# Designing a minibinder against a Bordetella LprI-like protein

A binder at this site had to cover aromatic side chains on a helical surface while accommodating the charged groups beside them. Burying nonpolar surface is generally favorable, but taking water away from a charge is costly unless a polar partner replaces it. The target was a lysozyme inhibitor LprI-like N-terminal domain-containing protein from Bordetella, possibly a single domain of it.

Target sequence: MNACEAAIGNQPRTAMQACLSSRLKNAQENLQRAYARARDELKAIDSSATPHALQALKASRESFNVFMDKECKRQGAAMLGGSGSGDVELACQVALTRWRADALRQD

Starting minibinder, 66 residues: SEITEEELIRNYEEAMAAIAKFIAAVEAESDGGGSEESRKGIRAARRIMRKMREEFLEQLKKLRES

Folding the sequences together gives this model.
Amino acid sequence: MNACEAAIGNQPRTAMQACLSSRLKNAQENLQRAYARARDELKAIDSSATPHALQALKASRESFNVFMDKECKRQGAAMLGGSGSGDVELACQVALTRWRADALRQD
Amino acid sequence: SEITEEELIRNYEEAMAAIAKFIAAVEAESDGGGSEESRKGIRAARRIMRKMREEFLEQLKKLRES
Repeated sequence: MNACEAAIGNQPRTAMQACLSSRLKNAQENLQRAYARARDELKAIDSSATPHALQALKASRESFNVFMDKECKRQGAAMLGGSGSGDVELACQVALTRWRADALRQD
Repeated sequence: SEITEEELIRNYEEAMAAIAKFIAAVEAESDGGGSEESRKGIRAARRIMRKMREEFLEQLKKLRES
């Protein structure tokens, strides 16, 4: 059960979409800050390995985006065509975006 | 409107392939002397893969019982 389900109670489905979209925007902003921090730390090290590490960070970022797209669509599809499939997909994106940001910060 | 068993399997395989590619990209970074951040990311991604497999098996069971 996602946190927006608890927050909106019996409100209409449009309230669910608004809640999830707002949390996704916040999670995306946090992830962008985490990527910026990781990039800046590599640049501050300024070793002969820094260019390769920056390229690898970019590649892993791109691979994460593809993974999130595929997995969240998989979860939405598992709703068997129900009207809540979009909510499930958005909730998945919120969760994975938060997870990625947390993983990058836990260094 | 209902998902077929074949579609459920395909969606799972595509998601698993994508996370495997993500892990491979992070492991390539580690070959150059990888950071603790990279290693934490790999461990976390592998935990997600296990959860994906568990969810897939449960969904497959539910579909076959319906």

None of these binders was made or tested, and all structures and effects on binding are predictions.

In the starting model, the binder's first helix ran along the target from A56 to R74, with binder F22 against target S63, F64, W99 and R100. The second helix laid A44, A45 and I48 against target W99. A script chose the substitutions, and each round applied them to the current lead, the best design up to that point.

Round 1. A15->P, in the binder's first helix, lowered predicted affinity. The alanine had rested against target K70 and E71, whereas the proline variant could not be placed with confidence. Proline lacks a backbone amide hydrogen and can distort a helix, which this particular sequence may have accommodated poorly. The starting design remained the current lead.

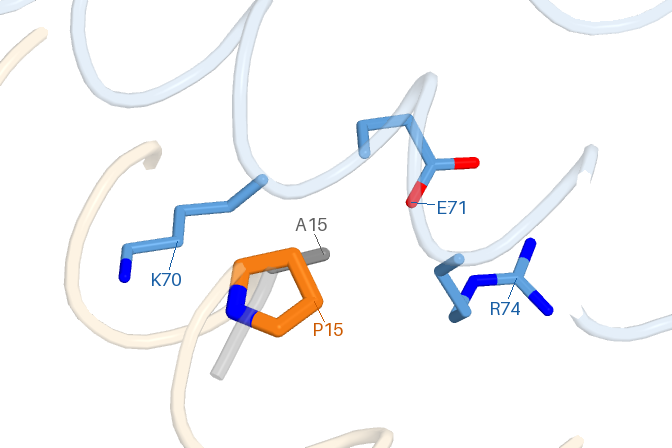
Binder A15->P near target K70, E71 and R74, with the old side chain in gray, the new one in orange and target residues in blue. Only one of the repeated predictions is pictured each time, with dashes for its possible hydrogen bonds; the discussion ignores those that don't recur across predictions.

Round 2. E2->V and E55->Y together gave much lower predicted affinity. Binder E2 had only grazed target L80, while E55 had formed a salt bridge with target R74, close to the like charge of E71. No reliable binding mode emerged. Losing the bridge was a plausible cause, but the two substitutions were not separated, and both were dropped.

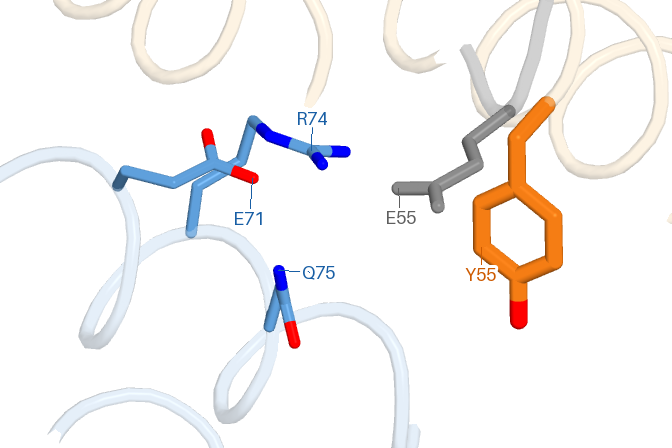
Binder E55->Y, overlaid on the earlier pose, with target E71, R74 and Q75.

Round 3. With N11->M, predicted affinity was much higher. The asparagine, in the first helix, had touched target R74, and methionine reached K73 and A77 as well. Its flexible, nonpolar side chain probably suited the alanine methyl group and the hydrocarbon stems of lysine and arginine. Elsewhere, binder I3 left target L80, and binder E37 no longer sat near the like charge of target D107. This variant became the current lead.

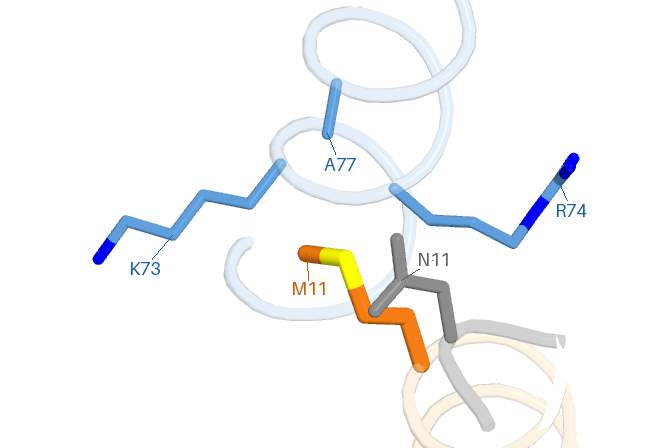
Binder N11->M beside target K73, R74 and A77.

Round 4. E37->D left predicted affinity essentially unchanged. In the current lead, this second-helix glutamate lay against target Q106. The shorter aspartate gave up that contact and sat near negatively charged target D107, apparently at little cost, perhaps because water screened the charges at this edge of the site. E37 was kept.

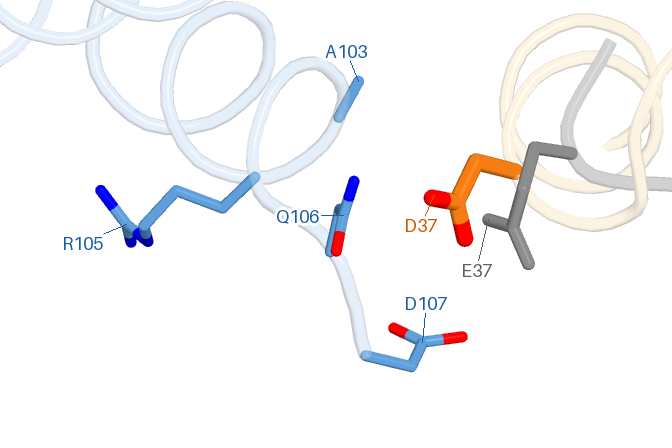
Binder E37->D with target A103, R105, Q106 and D107.

Round 5. Predicted affinity fell sharply with Y12->D. Both side chains only brushed target R74, so the contacts did not explain the loss. The tyrosine may have supported the binder's own fold, and aspartate is also a poor helix former. Y12 stayed in the first helix.

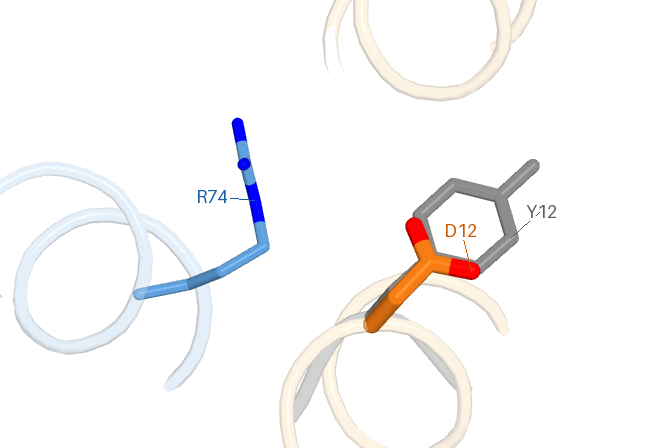
Binder Y12->D next to target R74.

Round 6. A15->P combined with I48->Y raised predicted affinity. In the second helix, I48 had touched only target W99. Tyrosine kept that contact, added F67, E71 and L96, and hydrogen-bonded to E71 and Q75, its ring and hydroxyl seemingly matching the mixed chemistry there. Binder P15 retained target K70 and E71 and gained R74. Nearby, binder Y12 now lay against R74 and hydrogen-bonded to it, while binder M11 exchanged target K73 for A78. Since proline alone had been unfavorable in round 1, tyrosine was the likelier source of the gain, but that earlier design lacked M11, so the credit remained uncertain. Both substitutions joined M11 in the current lead.

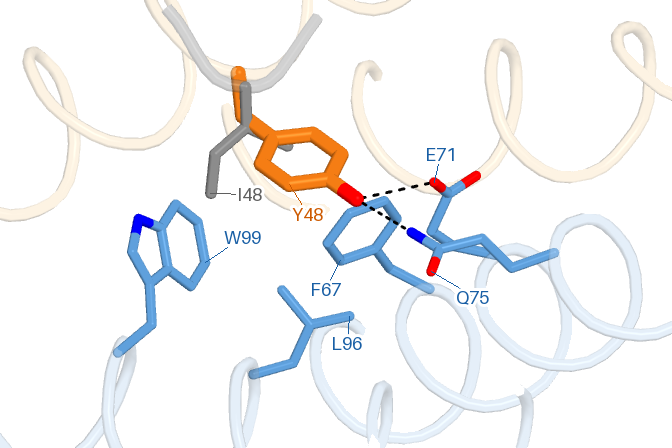
Binder I48->Y among target F67, E71, Q75, L96 and W99.

Round 7. Y48->K made predicted affinity much lower. Lysine still touched target F67 and formed a salt bridge with E71, but lost L96, W99 and the hydrogen bond to Q75. Binder K40 also lost its hold on target D102, A103 and R105. A charge pair apparently could not replace the ring's broad coverage, and Y48 was retained.

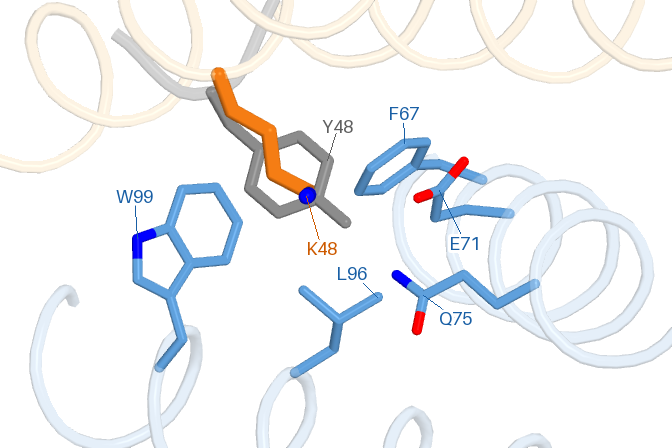
Binder Y48->K with target F67, E71, Q75, L96 and W99.

Round 8. The pair A18->G and K21->E brought a large drop in predicted affinity. In the first helix, A18 had nestled against target V66 and F67, while K21 scarcely reached target S63. The variant's position on the target was uncertain. Glycine removes a methyl group and tends to loosen helices, but the charge reversal could also have contributed. Neither was kept.

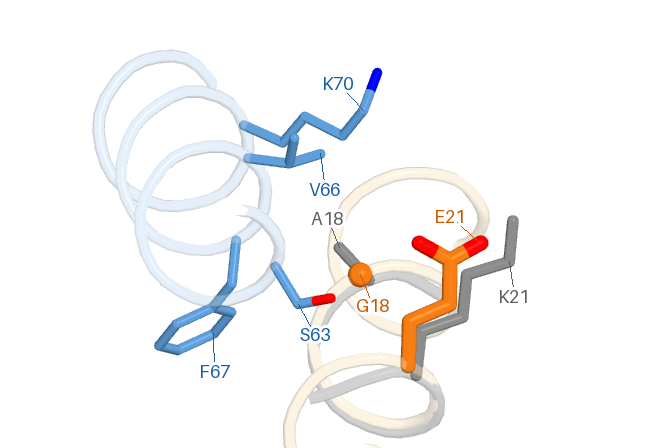
Binder A18->G and K21->E near target S63, V66, F67 and K70.

Round 9. When E14->H accompanied F22->L, predicted affinity was far lower. Binder E14 had formed a salt bridge with target K70, and binder F22 had fitted among target S63, F64, W99 and R100. Mostly neutral histidine would weaken the charge pairing, and leucine would fill less space than phenylalanine. Either could have mattered, and there was no dependable model of the complex to consult. The current lead stood.

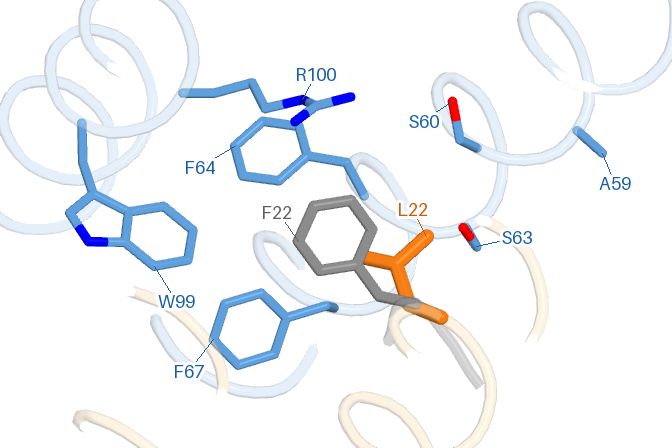
Binder F22->L, superimposed on the earlier pose, with target residues including S63, F64, W99 and R100.

Round 10. I19->L made no appreciable difference to predicted affinity. Leucine lay against target F67, as isoleucine had. Small rearrangements followed, with binder F22 gaining target S60 and binder E14, E29 and M52 each losing some packing. This first-helix position seemed to accept either branched hydrocarbon, and I19 stayed.

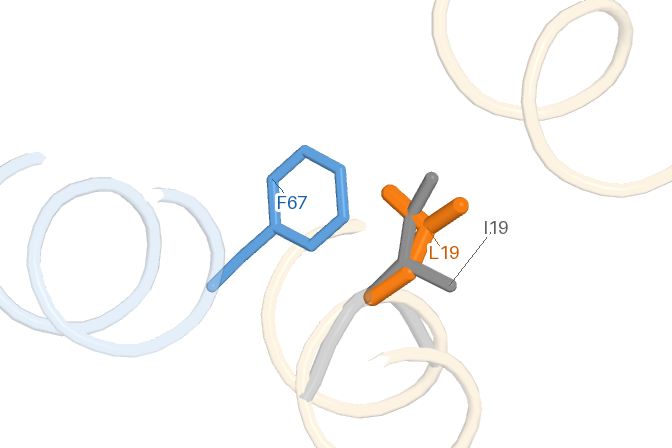
Binder I19->L beside target F67.

Round 11. Predicted affinity was lower after K40->E. From the second helix, the lysine had hydrogen-bonded to the backbone of target D102 and R105, touched A103 and formed a salt bridge with D107. Glutamate made no lasting contact, probably because it could not donate hydrogen bonds to backbone carbonyls and would be repelled by D107. The current lead kept K40.

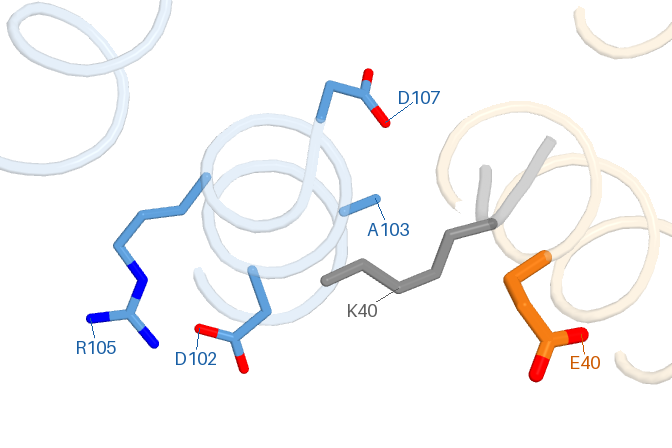
Binder K40->E near target D102, A103, R105 and D107.

Round 12. A18->G with K40->R lowered predicted affinity greatly. No convincing arrangement was found to show what became of the alanine's contacts with target V66 and F67, or of the lysine's network around target D107. Arginine preserves positive charge, and glycine had also featured in round 8, so suspicion fell on G18. However, neither substitution was tried alone, and both were discarded.

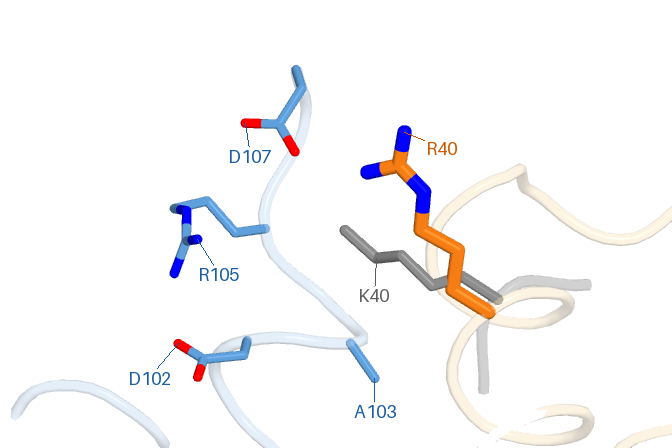
Binder K40->R, laid onto the earlier pose, with target D102, A103, R105 and D107.

Round 13. E14->Q resulted in lower predicted affinity. Glutamine still lay against target K70, but a hydrogen bond replaced the salt bridge. Because the two side chains are nearly the same size, the comparison suggested that the negative charge itself was useful. E14 was retained.

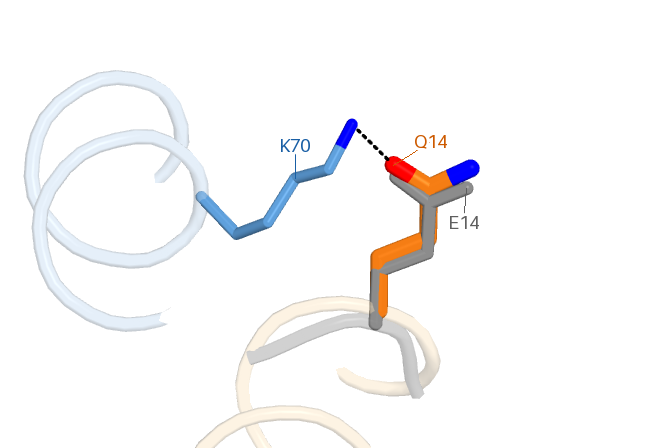
Binder E14->Q next to target K70.

Round 14. Introducing I19->K and Q59->E left predicted affinity much lower. Binder I19 had covered part of target F67, whereas Q59, in the second helix, had no persistent target partner. A charge beside the aromatic ring was the more obvious liability, though the paired substitutions and the uncertain placement of the variant left this an inference. Neither was carried forward.

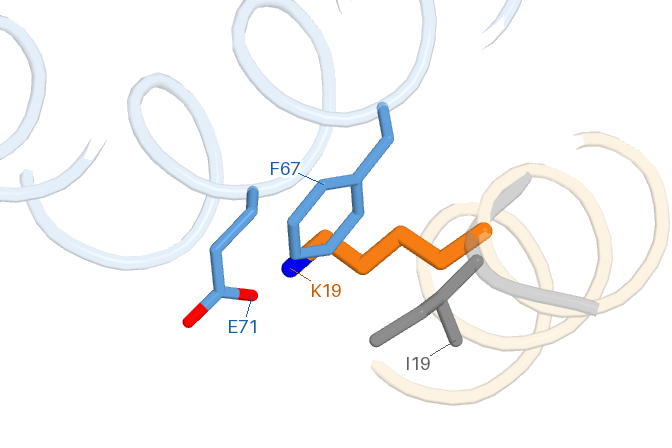
Binder I19->K, overlaid on the earlier pose, with target F67 and E71.

Round 15. M52->K sent predicted affinity far lower. The methionine, one helical turn from binder Y48, had rested against target E71. Lysine might have seemed a natural partner for that glutamate, yet the variant had no well-defined binding mode. The position may have needed nonpolar packing, against the target or within the binder, more than another charge. M52 stayed.

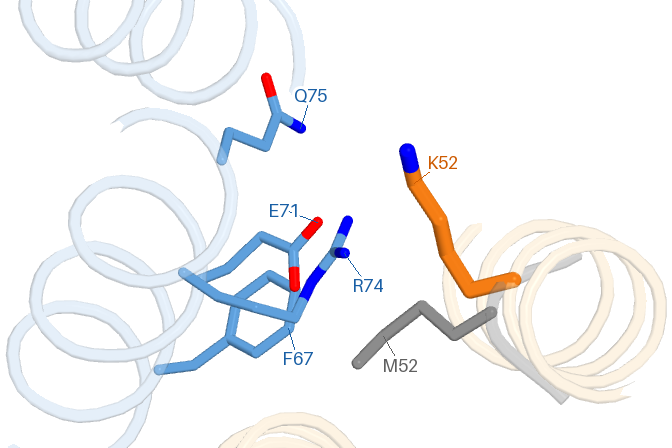
Binder M52->K with target F67, E71, R74 and Q75.

Round 16. For E14->Y plus E29->W, predicted affinity dropped steeply. Binder E14 had paired with target K70, and E29, farther along the first helix, had touched target A56 and L57 and hydrogen-bonded to S60. The new contacts could not be modelled reliably. Round 13 suggested a cost for removing the charge at position 14, and bulky tryptophan may have added crowding. The pair was set aside.

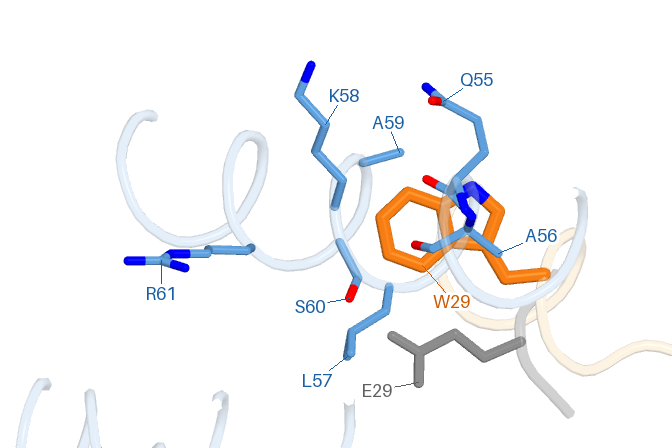
Binder E29->W, superimposed on the earlier pose, with target residues including A56, L57 and S60.

Round 17. K40->Q and Y48->V together produced much lower predicted affinity. Glutamine could not reproduce the lysine's salt bridge with target D107, and valine had neither the tyrosine's reach nor its hydroxyl for target E71 and Q75. No trustworthy complex emerged. Both positions had been sensitive in earlier rounds, so the loss could not be assigned to either one. The current lead was unchanged.

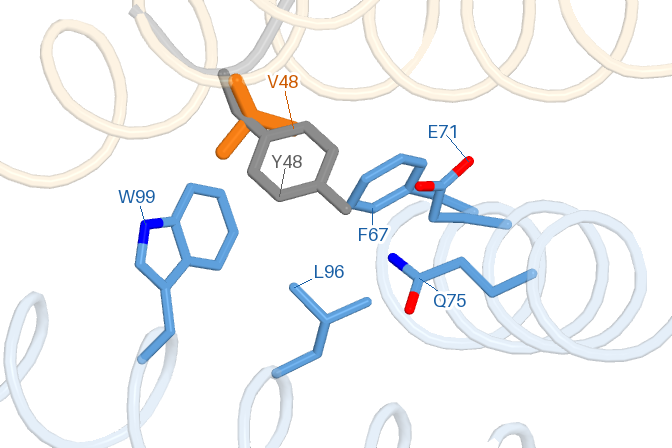
Binder Y48->V, laid onto the earlier pose, with target F67, E71, Q75, L96 and W99.

Round 18. After E37->Y, predicted affinity was about the same. The glutamate had touched target L104 and Q106, and tyrosine kept L104 while trading Q106 for A38. Binder F22 gained a backbone hydrogen bond with target S63, and binder E29 a salt bridge with target R100. These added contacts brought no clear benefit, and E37 remained.

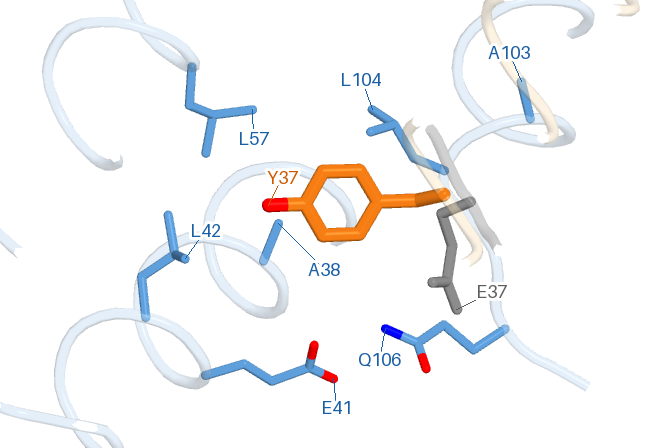
Binder E37->Y with target residues including A38, L104 and Q106.

The best design overall came from round 6 and carried N11->M, A15->P and I48->Y. Its predicted affinity was much higher than that of the starting design, and its interface was modelled with confidence.

Final sequence: SEITEEELIRMYEEPMAAIAKFIAAVEAESDGGGSEESRKGIRAARRYMRKMREEFLEQLKKLRES

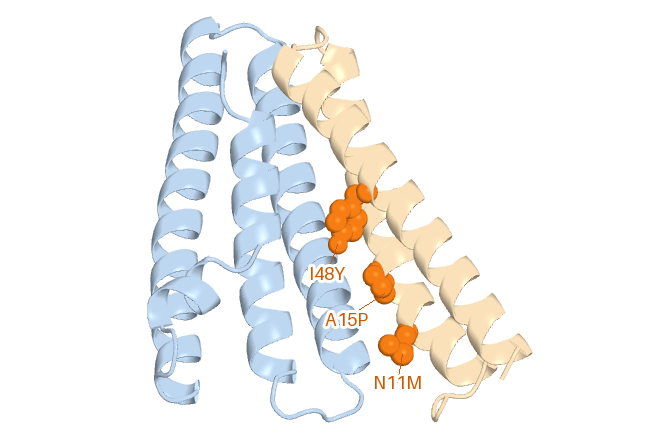
The final complex, with the target in pale blue, the binder in pale orange and side chains that differ from the start as orange spheres.

Against this target, the predictions favored nonpolar coverage bordered by well-placed polar partners. Binder position 11 preferred methionine to asparagine, lying along target R74, A77 and A78. Position 48 did best with tyrosine, which spanned target F67, L96 and W99 while hydrogen-bonding to E71 and Q75. A negative side chain at binder position 14 suited target K70, and lysine at position 40 suited the target's C-terminal backbone and D107. Proline at position 15 was favored only in the company of M11 and Y48.

The favored design also kept alanine at binder position 18, a branched hydrocarbon at 19 and phenylalanine at 22, although the evidence against alternatives there came from paired substitutions. Position 37 was permissive, accepting glutamate, aspartate or tyrosine. The predictions argued against aspartate in place of binder Y12, against neutralizing E14 or reversing the charge of K40, and against lysine at 48 or 52, even with the target's oppositely charged E71 close by.